# Variants of a minibinder against a GNAT family acetyltransferase

The target was an acetyltransferase (GNAT) family protein from the Bacteroidota/Chlorobiota group.

Target sequence: MTTNIAEQIANLLNERNQLTIQYTADKILENSENYVYLLEEEKIIACAESKCVQWYQWEISHVLVAKDYEGKGFGNKILNEAEIKAKTGNAKILQCTIRTNNENSIRLFSRNGYVQVNRFFYPKSGNWVYVYQKSISQN

Starting binder sequence: QYNYFRDASPPSGDVEADLIVVTLRRIRGGYAWYVYILKDGDDPDSVTAIYQSSPDPLSRDEAEAEARRIAREATGDPDPDIDLDINLEEISR

Backbone model:
């Protein structure tokens, strides 16, 4: 991951998410090994973060599609790449956390076989958060 | 289906945490618990560690006690600052 790509990812995060603290290119680079992304001529089409949070469980987060590429199936494509990364890491459970007002993400993950397993209140941002999970078969 | 939660490794004691959320969720026959550990505590998408109970129901007190123990073991902090959330709505599959 280059600094230019990390800057684009940080900008996408800061534009799309209601965050209390801003992401920086340096913060993205610190976790660069977790990211999958699609490029067109050095421009980010879509990205996602896929990281091991427990020996059997991977978190998929920061699923973002650049505005000019929305509505073209790139959300599904980048989610599939994030899942492949987790499967390569021997994941048994895939999980995401989604703010309850994020209808697009709820639809994306639900259509891809994720189911709601929990809900919690996130006091720092004041948001309710759904927890979605998908079990992985060992074939 | 294999129950991976029964074979989970013990927490390492080196998980960095800015925020710890313990959730008790009502299930058939009792409660389940979840522990979410976030290093970057302003972003719920920044979960760095997750622990969850087996699907076997616990009493409310047992679920809370076990979740708080896991938070202590995962962070190495004998008295971590935990945000407790109790979800009384039963969630069916």

All structures and outcomes described here were computed predictions, and none was measured experimentally.

## 1. Tyr4→Pro/Asp45→Ser

When Tyr4→Pro/Asp45→Ser was applied to the binder, predicted binding stayed flat. Both edits lay in loops. Proline gave up the tyrosine's packing against target Tyr56 and Lys92. Where Asp45 had rested against target His62, serine hydrogen-bonded to it and, through its backbone, to target Lys51. Losses and gains may have cancelled, and the starting design remained the baseline.

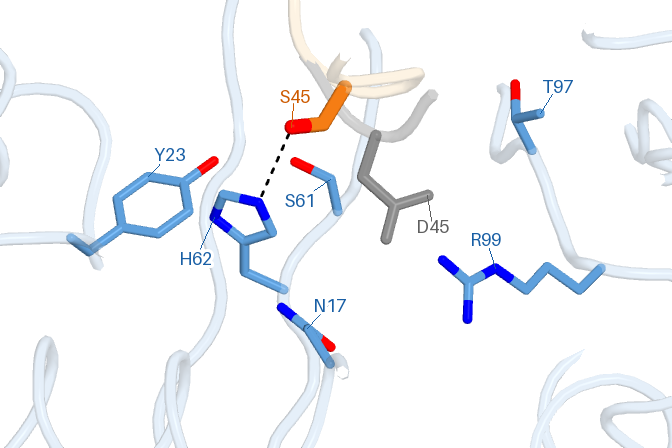
Binder Asp45→Ser, with the old side chain gray, the new one orange, and target residues including Tyr23, Ser61 and His62 blue. Throughout, dashed lines are the polar contacts of just the one model drawn; some don't hold up in repeat predictions, and the text doesn't count them.

## 2. Phe5→Tyr/Asp85→Trp

With Phe5→Tyr/Asp85→Trp in place, the binder was predicted to match the baseline. Loop position 5 lost its packing on target Ile93 and only grazed target Tyr56. On strand 4, tryptophan lay against target Phe121 and Trp128, where aspartate had made little contact. The added aromatic packing brought no net benefit in this pair, and neither edit was kept.

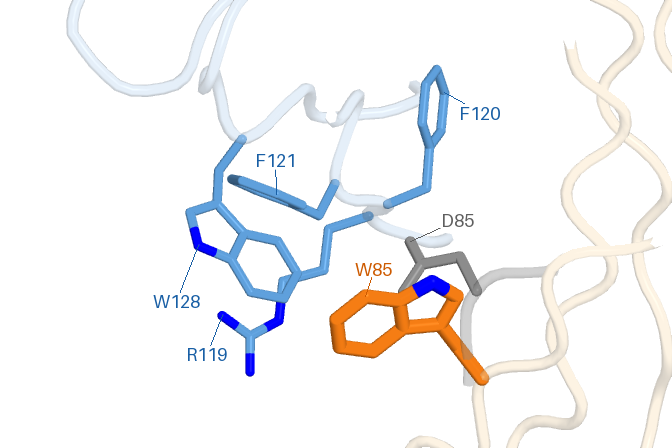
Binder Asp85→Trp beside target Arg119, Phe120, Phe121 and Trp128.

## 3. Ser9→Pro/Asp85→Gln

After Ser9→Pro/Asp85→Gln, predicted affinity increased greatly. Proline packed against target Trp55, which the loop serine had only brushed. Gln85 lay across target Phe120 and Phe121 and hydrogen-bonded to the latter's backbone.

A neutral amide plausibly suited this aromatic patch and its accessible backbone better than a short, charged carboxylate, while proline may have stiffened its loop. Their contributions could not be separated, and both entered the new baseline.

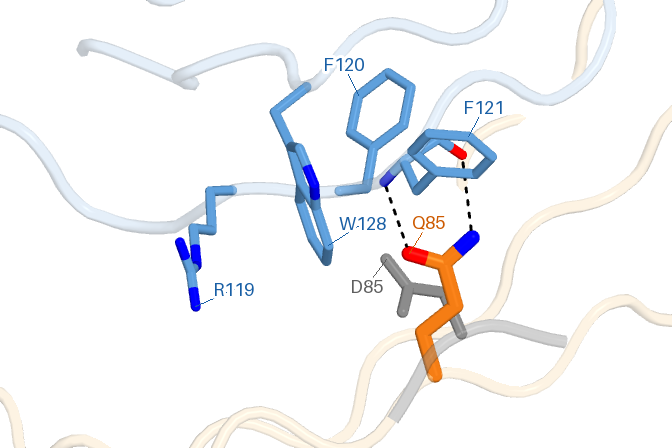
Binder Asp85→Gln with target Arg119, Phe120, Phe121 and Trp128.

## 4. Pro9→Met/Gln85→Met

Relative to the baseline, Pro9→Met/Gln85→Met lowered computed affinity. Met9 left target Trp55 and only skimmed target Gln54. Met85 packed against target Phe120 and Trp128, but the hydrogen bond to the target Phe121 backbone was gone. Flexible hydrophobic side chains seemed a poor substitute at one or both sites, and the pair was dropped.

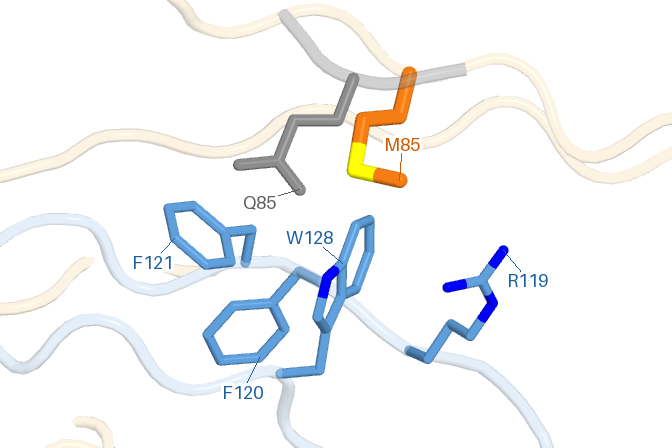
Binder Gln85→Met near target Phe120, Phe121 and Trp128.

## 5. Phe5→Met/Asp7→Asn

When the binder received Phe5→Met/Asp7→Asn, modelled binding held level. Methionine settled against target Tyr56 more fully than phenylalanine had. Further along the loop, position 7 stayed at the fringe of target Trp55 with or without its charge. Neither edit was carried forward.

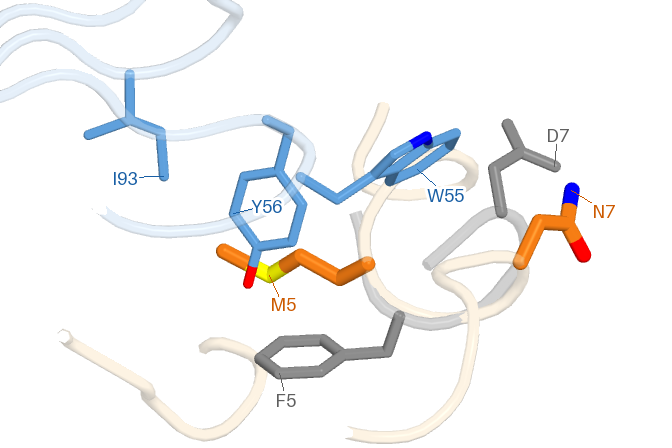
Binder Phe5→Met/Asp7→Asn alongside target Trp55, Tyr56 and Ile93.

## 6. Gln1→His/Asp83→Met

Carrying Gln1→His/Asp83→Met, the binder was predicted to underperform the baseline. The first residue had no lasting target contact in either form. On strand 4, methionine packed against target Pro123, which aspartate had hardly reached, while binder Pro44 lost contact with target Val129. These small shifts did not clearly explain the decline, and the baseline stood.

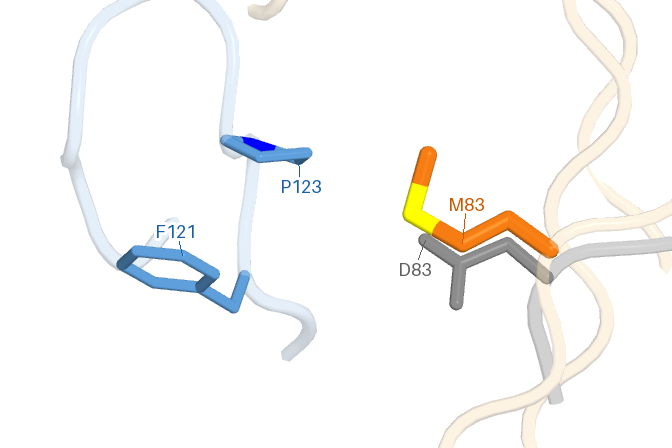
Binder Asp83→Met next to target Phe121 and Pro123.

## 7. Tyr4→His/Gln85→Ile

Following Tyr4→His/Gln85→Ile, expected affinity decreased sharply. Histidine still met target Tyr56 and Ile93 but no longer Lys92. Isoleucine kept the contact with target Phe120, yet neither packed against target Phe121 nor bonded to its backbone.

Since the loss of Tyr4 had been tolerated in trial 1, position 85 was the likelier cause, though it was not isolated. Both edits were discarded.

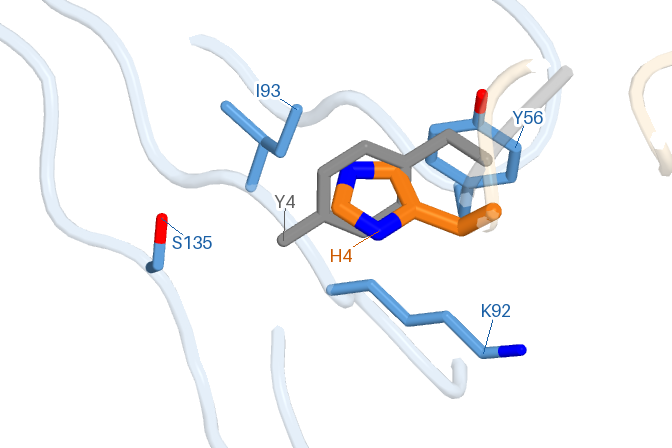
Binder Tyr4→His among target Tyr56, Lys92 and Ile93.

## 8. Pro44→Glu/Asp45→Ser

Pro44→Glu/Asp45→Ser kept predicted affinity at baseline. Glutamate preserved the loop's backbone hydrogen bond to target Thr97 and its packing on target Arg99, Tyr122 and Val129. It added a salt bridge to that arginine and hydrogen bonds to target Ser125 and Asn127, while position 45 remained in loose contact. The cost of desolvating a charge and freeing the loop may have offset the new bonds. The pair was not retained.

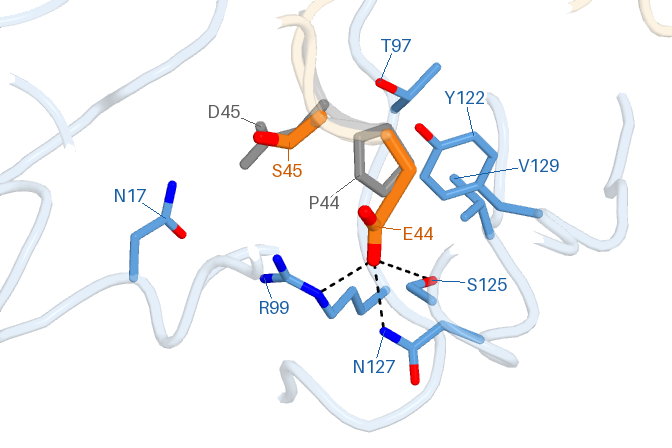
Binder Pro44→Glu/Asp45→Ser with target Thr97, Arg99, Tyr122, Ser125 and Asn127.

## 9. Tyr2→Phe/Tyr4→Phe

When Tyr2→Phe/Tyr4→Phe was introduced, computed binding stayed about the same. Phe2 reached target Lys92, where Tyr2 had held no stable contact. Phe4 let go of that lysine but stayed against target Tyr56 and Ile93. The loop's hydroxyl groups appeared dispensable, and the baseline was unchanged.

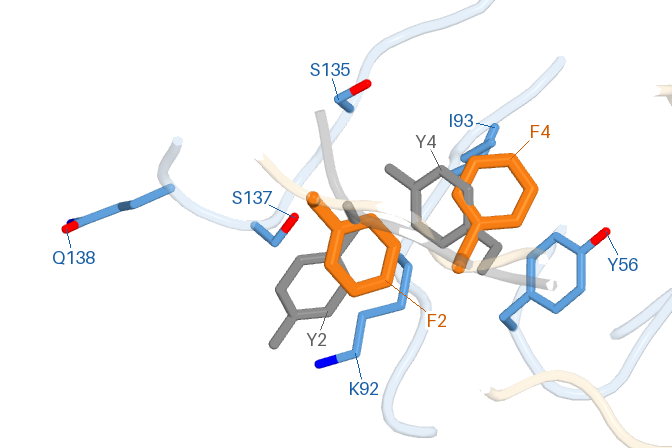
Binder Tyr2→Phe/Tyr4→Phe near target Tyr56, Lys92 and Ile93.

## 10. Val21→Ile/Val47→Ile

With Val21→Ile/Val47→Ile in place, the binder was predicted to outbind the baseline. Position 21, on strand 1, packed against target Phe120 before and after. Loop position 47 kept its backbone hydrogen bond to target Lys51, while its packing moved from target Glu59 to Thr97. Binder Pro44 also gained contact with target Phe120, although binder Leu38 lost target Tyr122.

Slightly larger branched side chains may have filled the interface better at either site. The pair became part of the baseline.

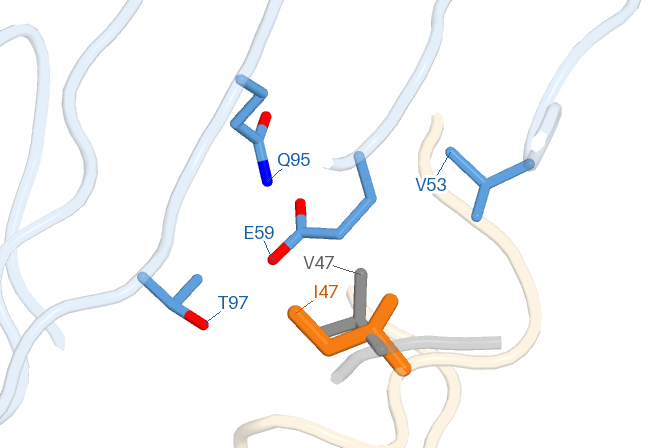
Binder Val47→Ile beside target Val53, Glu59, Gln95 and Thr97.

## 11. Asp42→Met/Asp83→Val

After Asp42→Met/Asp83→Val, modelled affinity decreased. Met42 retained the loop's backbone hydrogen bond to target Tyr122 and added packing on target Thr20 and Ile21. Val83 lost aspartate's faint contact with target Pro123, and binder Pro44 came away from target Phe120. The contacts offered no clear cause, although replacing Asp83 had also accompanied a decline in trial 6. Neither edit was kept.

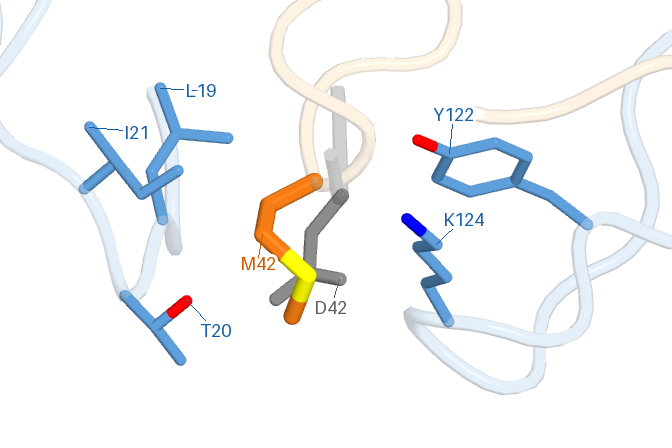
Binder Asp42→Met with target Thr20, Ile21, Tyr122 and Lys124.

## 12. Arg25→Gln/Ile50→Val

Against the baseline, Arg25→Gln/Ile50→Val raised predicted affinity. On strand 1, arginine had packed against target Asn118, whereas glutamine only skirted target Val117, Asn118 and Arg119. On strand 3, valine kept isoleucine's packing on target Val53, Gln57 and Gln95, and its backbone gained hydrogen bonds to target Gln54 and the backbone of target Val53.

The smaller valine may have let the strands pair more closely, and removing a positive charge near target Arg119 may also have helped. Both edits were carried into the baseline.

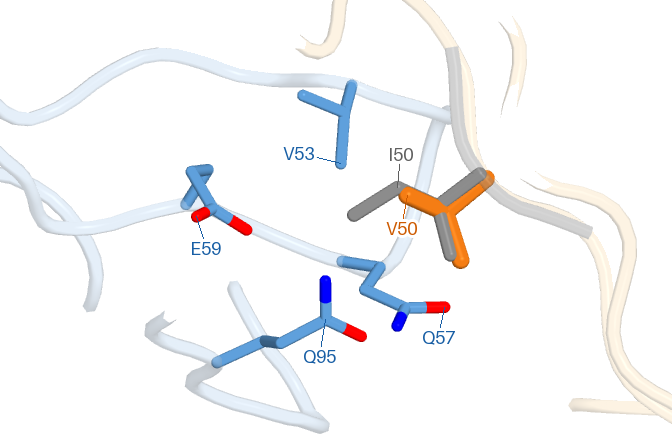
Binder Ile50→Val among target Val53, Gln57, Glu59 and Gln95.

## 13. Tyr4→Leu/Ser46→Glu

When Tyr4→Leu/Ser46→Glu was applied, expected binding stayed flat. Leucine reproduced tyrosine's packing on target Tyr56, Lys92 and Ile93, suggesting that a ring was unnecessary. Loop residue Ser46 had only brushed target Lys51, while glutamate hydrogen-bonded to target Tyr23 and formed a salt bridge with target Lys27. Competition from water may have limited their value, and the pair was set aside.

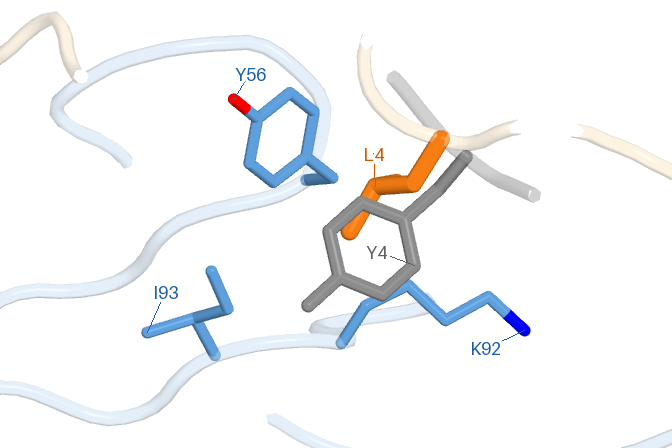
Binder Tyr4→Leu next to target Tyr56, Lys92 and Ile93.

## 14. Asp43→Glu/Ser46→Asn

Bearing Asp43→Glu/Ser46→Asn, the binder was computed to match the baseline. Asp43 had contacted target Leu19, Tyr23 and Tyr122. The longer glutamate instead formed a salt bridge with target Arg99, hydrogen-bonded to target Ser125 and packed on target Tyr122 and Val129, which binder Pro44 relinquished. Asn46 gained a hydrogen bond to target Tyr122. The loop seemed to exchange comparable contacts, and the baseline stood.

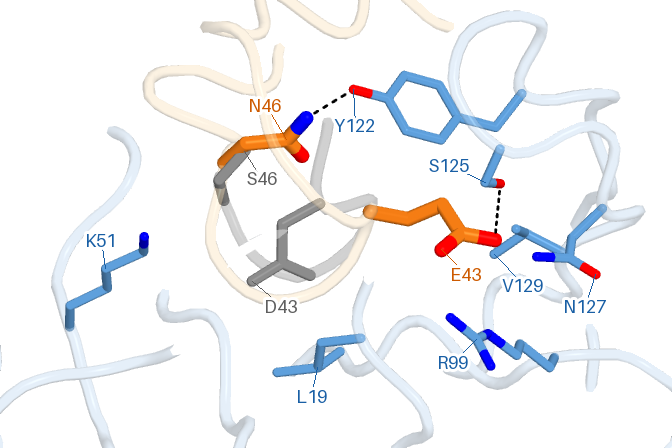
Binder Asp43→Glu/Ser46→Asn with target Leu19, Arg99, Tyr122, Ser125 and Val129.

## 15. Asp45→Ser/Asp81→Glu

Following Asp45→Ser/Asp81→Glu, predicted affinity stayed put. Serine remained against target His62 and traded aspartate's contacts with target Ser61 and Thr97 for hydrogen bonds to target Tyr23, Lys51 and His62. Loop position 81 had no persistent contact either way. As in trials 1 and 8, a pair containing Ser45 was tolerated but not adopted.

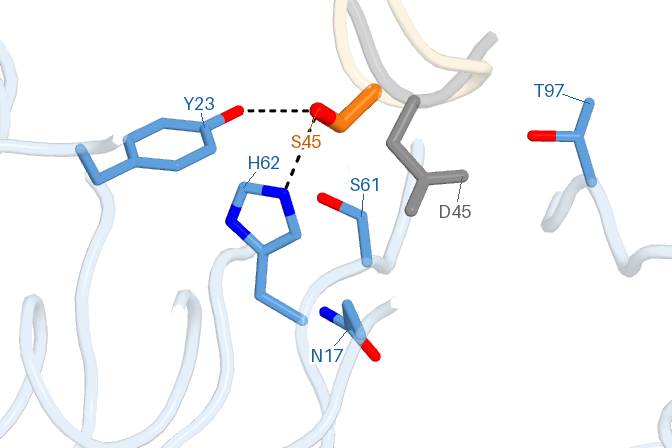
Binder Asp45→Ser near target Tyr23, Ser61, His62 and Thr97.

## 16. Thr23→Gln/Leu38→Met

Compared with the baseline, Thr23→Gln/Leu38→Met lowered modelled affinity. On strand 1, glutamine kept threonine's packing and hydrogen bond with target Asn118 and also bonded to the target Arg119 backbone. Binder Asn87, however, lost its hydrogen bonds to those same residues. On strand 2, methionine added target Phe120 to leucine's contact with target Tyr122. The longer glutamine may have displaced a well-placed neighbour, and the pair was dropped.

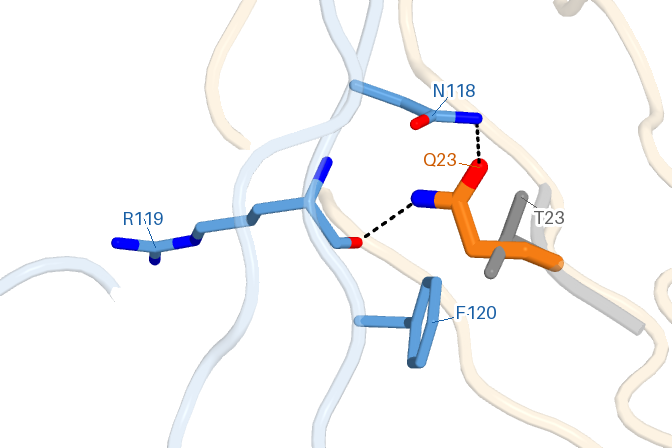
Binder Thr23→Gln alongside target Asn118, Arg119 and Phe120.

## 17. Phe5→Asp/Gln25→Ala

When the binder received Phe5→Asp/Gln25→Ala, predicted binding went down. Position 5 shifted its light contact from target Tyr56 to Gln54, and Ala25 grazed only target Asn118. Binder Tyr4, Thr23 and Tyr34 lost packing on target Lys92, Asn118 and Val117, respectively. The replaced residues may therefore have mattered by supporting their neighbours. Neither edit was retained.

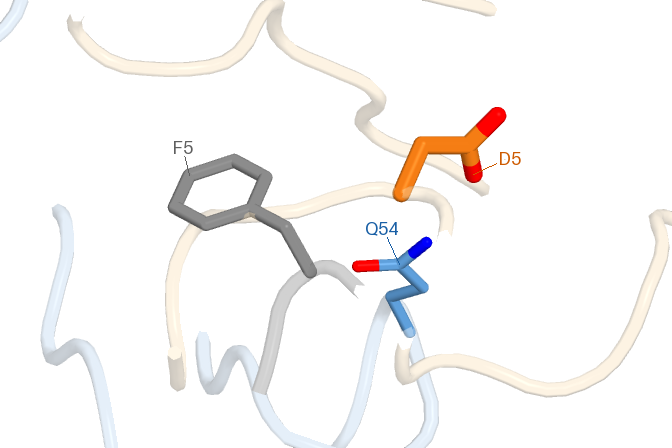
Binder Phe5→Asp near target Gln54, with the old binder overlaid on the new pose.

## 18. Pro9→Trp/Gln25→Arg

With Pro9→Trp/Gln25→Arg in place, the binder was predicted to fall short of the baseline. Tryptophan extended proline's packing from target Trp55 to Cys52 and Gln54 and bonded to that glutamine through its backbone, but binder Ala8 lost target Tyr56. Arg25 returned to target Asn118, while binder Thr23 and Tyr34 lost the packing they had gained in trial 12. Either bulky residue may have disturbed its neighbours, and the pair was discarded.

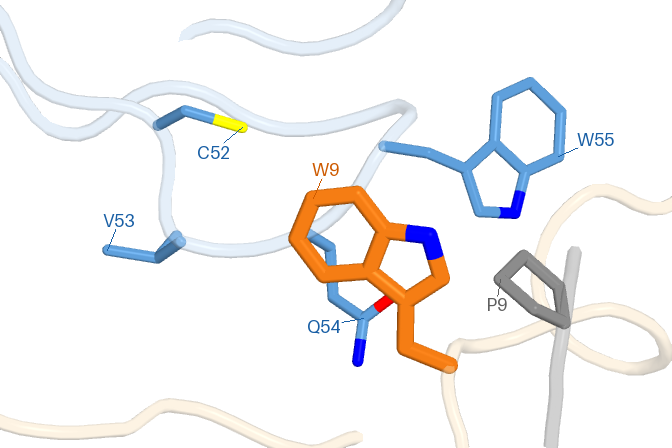
Binder Pro9→Trp beside target Cys52, Val53, Gln54 and Trp55.

## The best design and what the target favored

The best design was that of trial 12, carrying Ser9→Pro/Val21→Ile/Arg25→Gln/Val47→Ile/Ile50→Val/Asp85→Gln. It was predicted to bind far better than the start, with a confidently modelled interface.

Final binder sequence: QYNYFRDAPPPSGDVEADLIIVTLQRIRGGYAWYVYILKDGDDPDSITAVYQSSPDPLSRDEAEAEARRIAREATGDPDPDIDLQINLEEISR

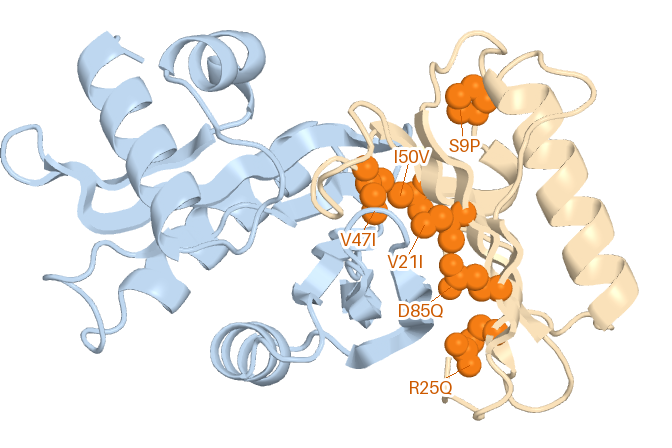
The whole final complex, with the target pale blue, the binder pale orange and the side chains that differ from the start as orange spheres.

The predictions favored a binder sheet that covered target Val117 through Pro123 with hydrophobic packing and neutral hydrogen bonds. Binder Leu19, Ile21, Tyr34, Tyr36 and Leu38 supplied the packing, while binder Thr23, Tyr36 and Asn87 bonded to target Asn118. At binder position 85, the preferred side chain was glutamine, which could both lie on the target's aromatic rings and bond to its backbone.

Along target Lys51 through Gln57, the predictions favored compact nonpolar residues: binder Pro9 against target Trp55, and binder Ile47 and Val50 anchored by backbone hydrogen bonds. Binder position 4 accepted aromatic or aliphatic side chains. Binder loop positions 43 to 46 tolerated several polar replacements, but pairs that added salt bridges there brought no predicted gain.

Because edits came in pairs, the cautions for single binder positions remained inferences. The predictions argued against purely hydrophobic side chains at 85 and 83, large ones at 9, aspartate at 5, arginine or alanine in place of Gln25, and longer side chains at 23 and 38 together.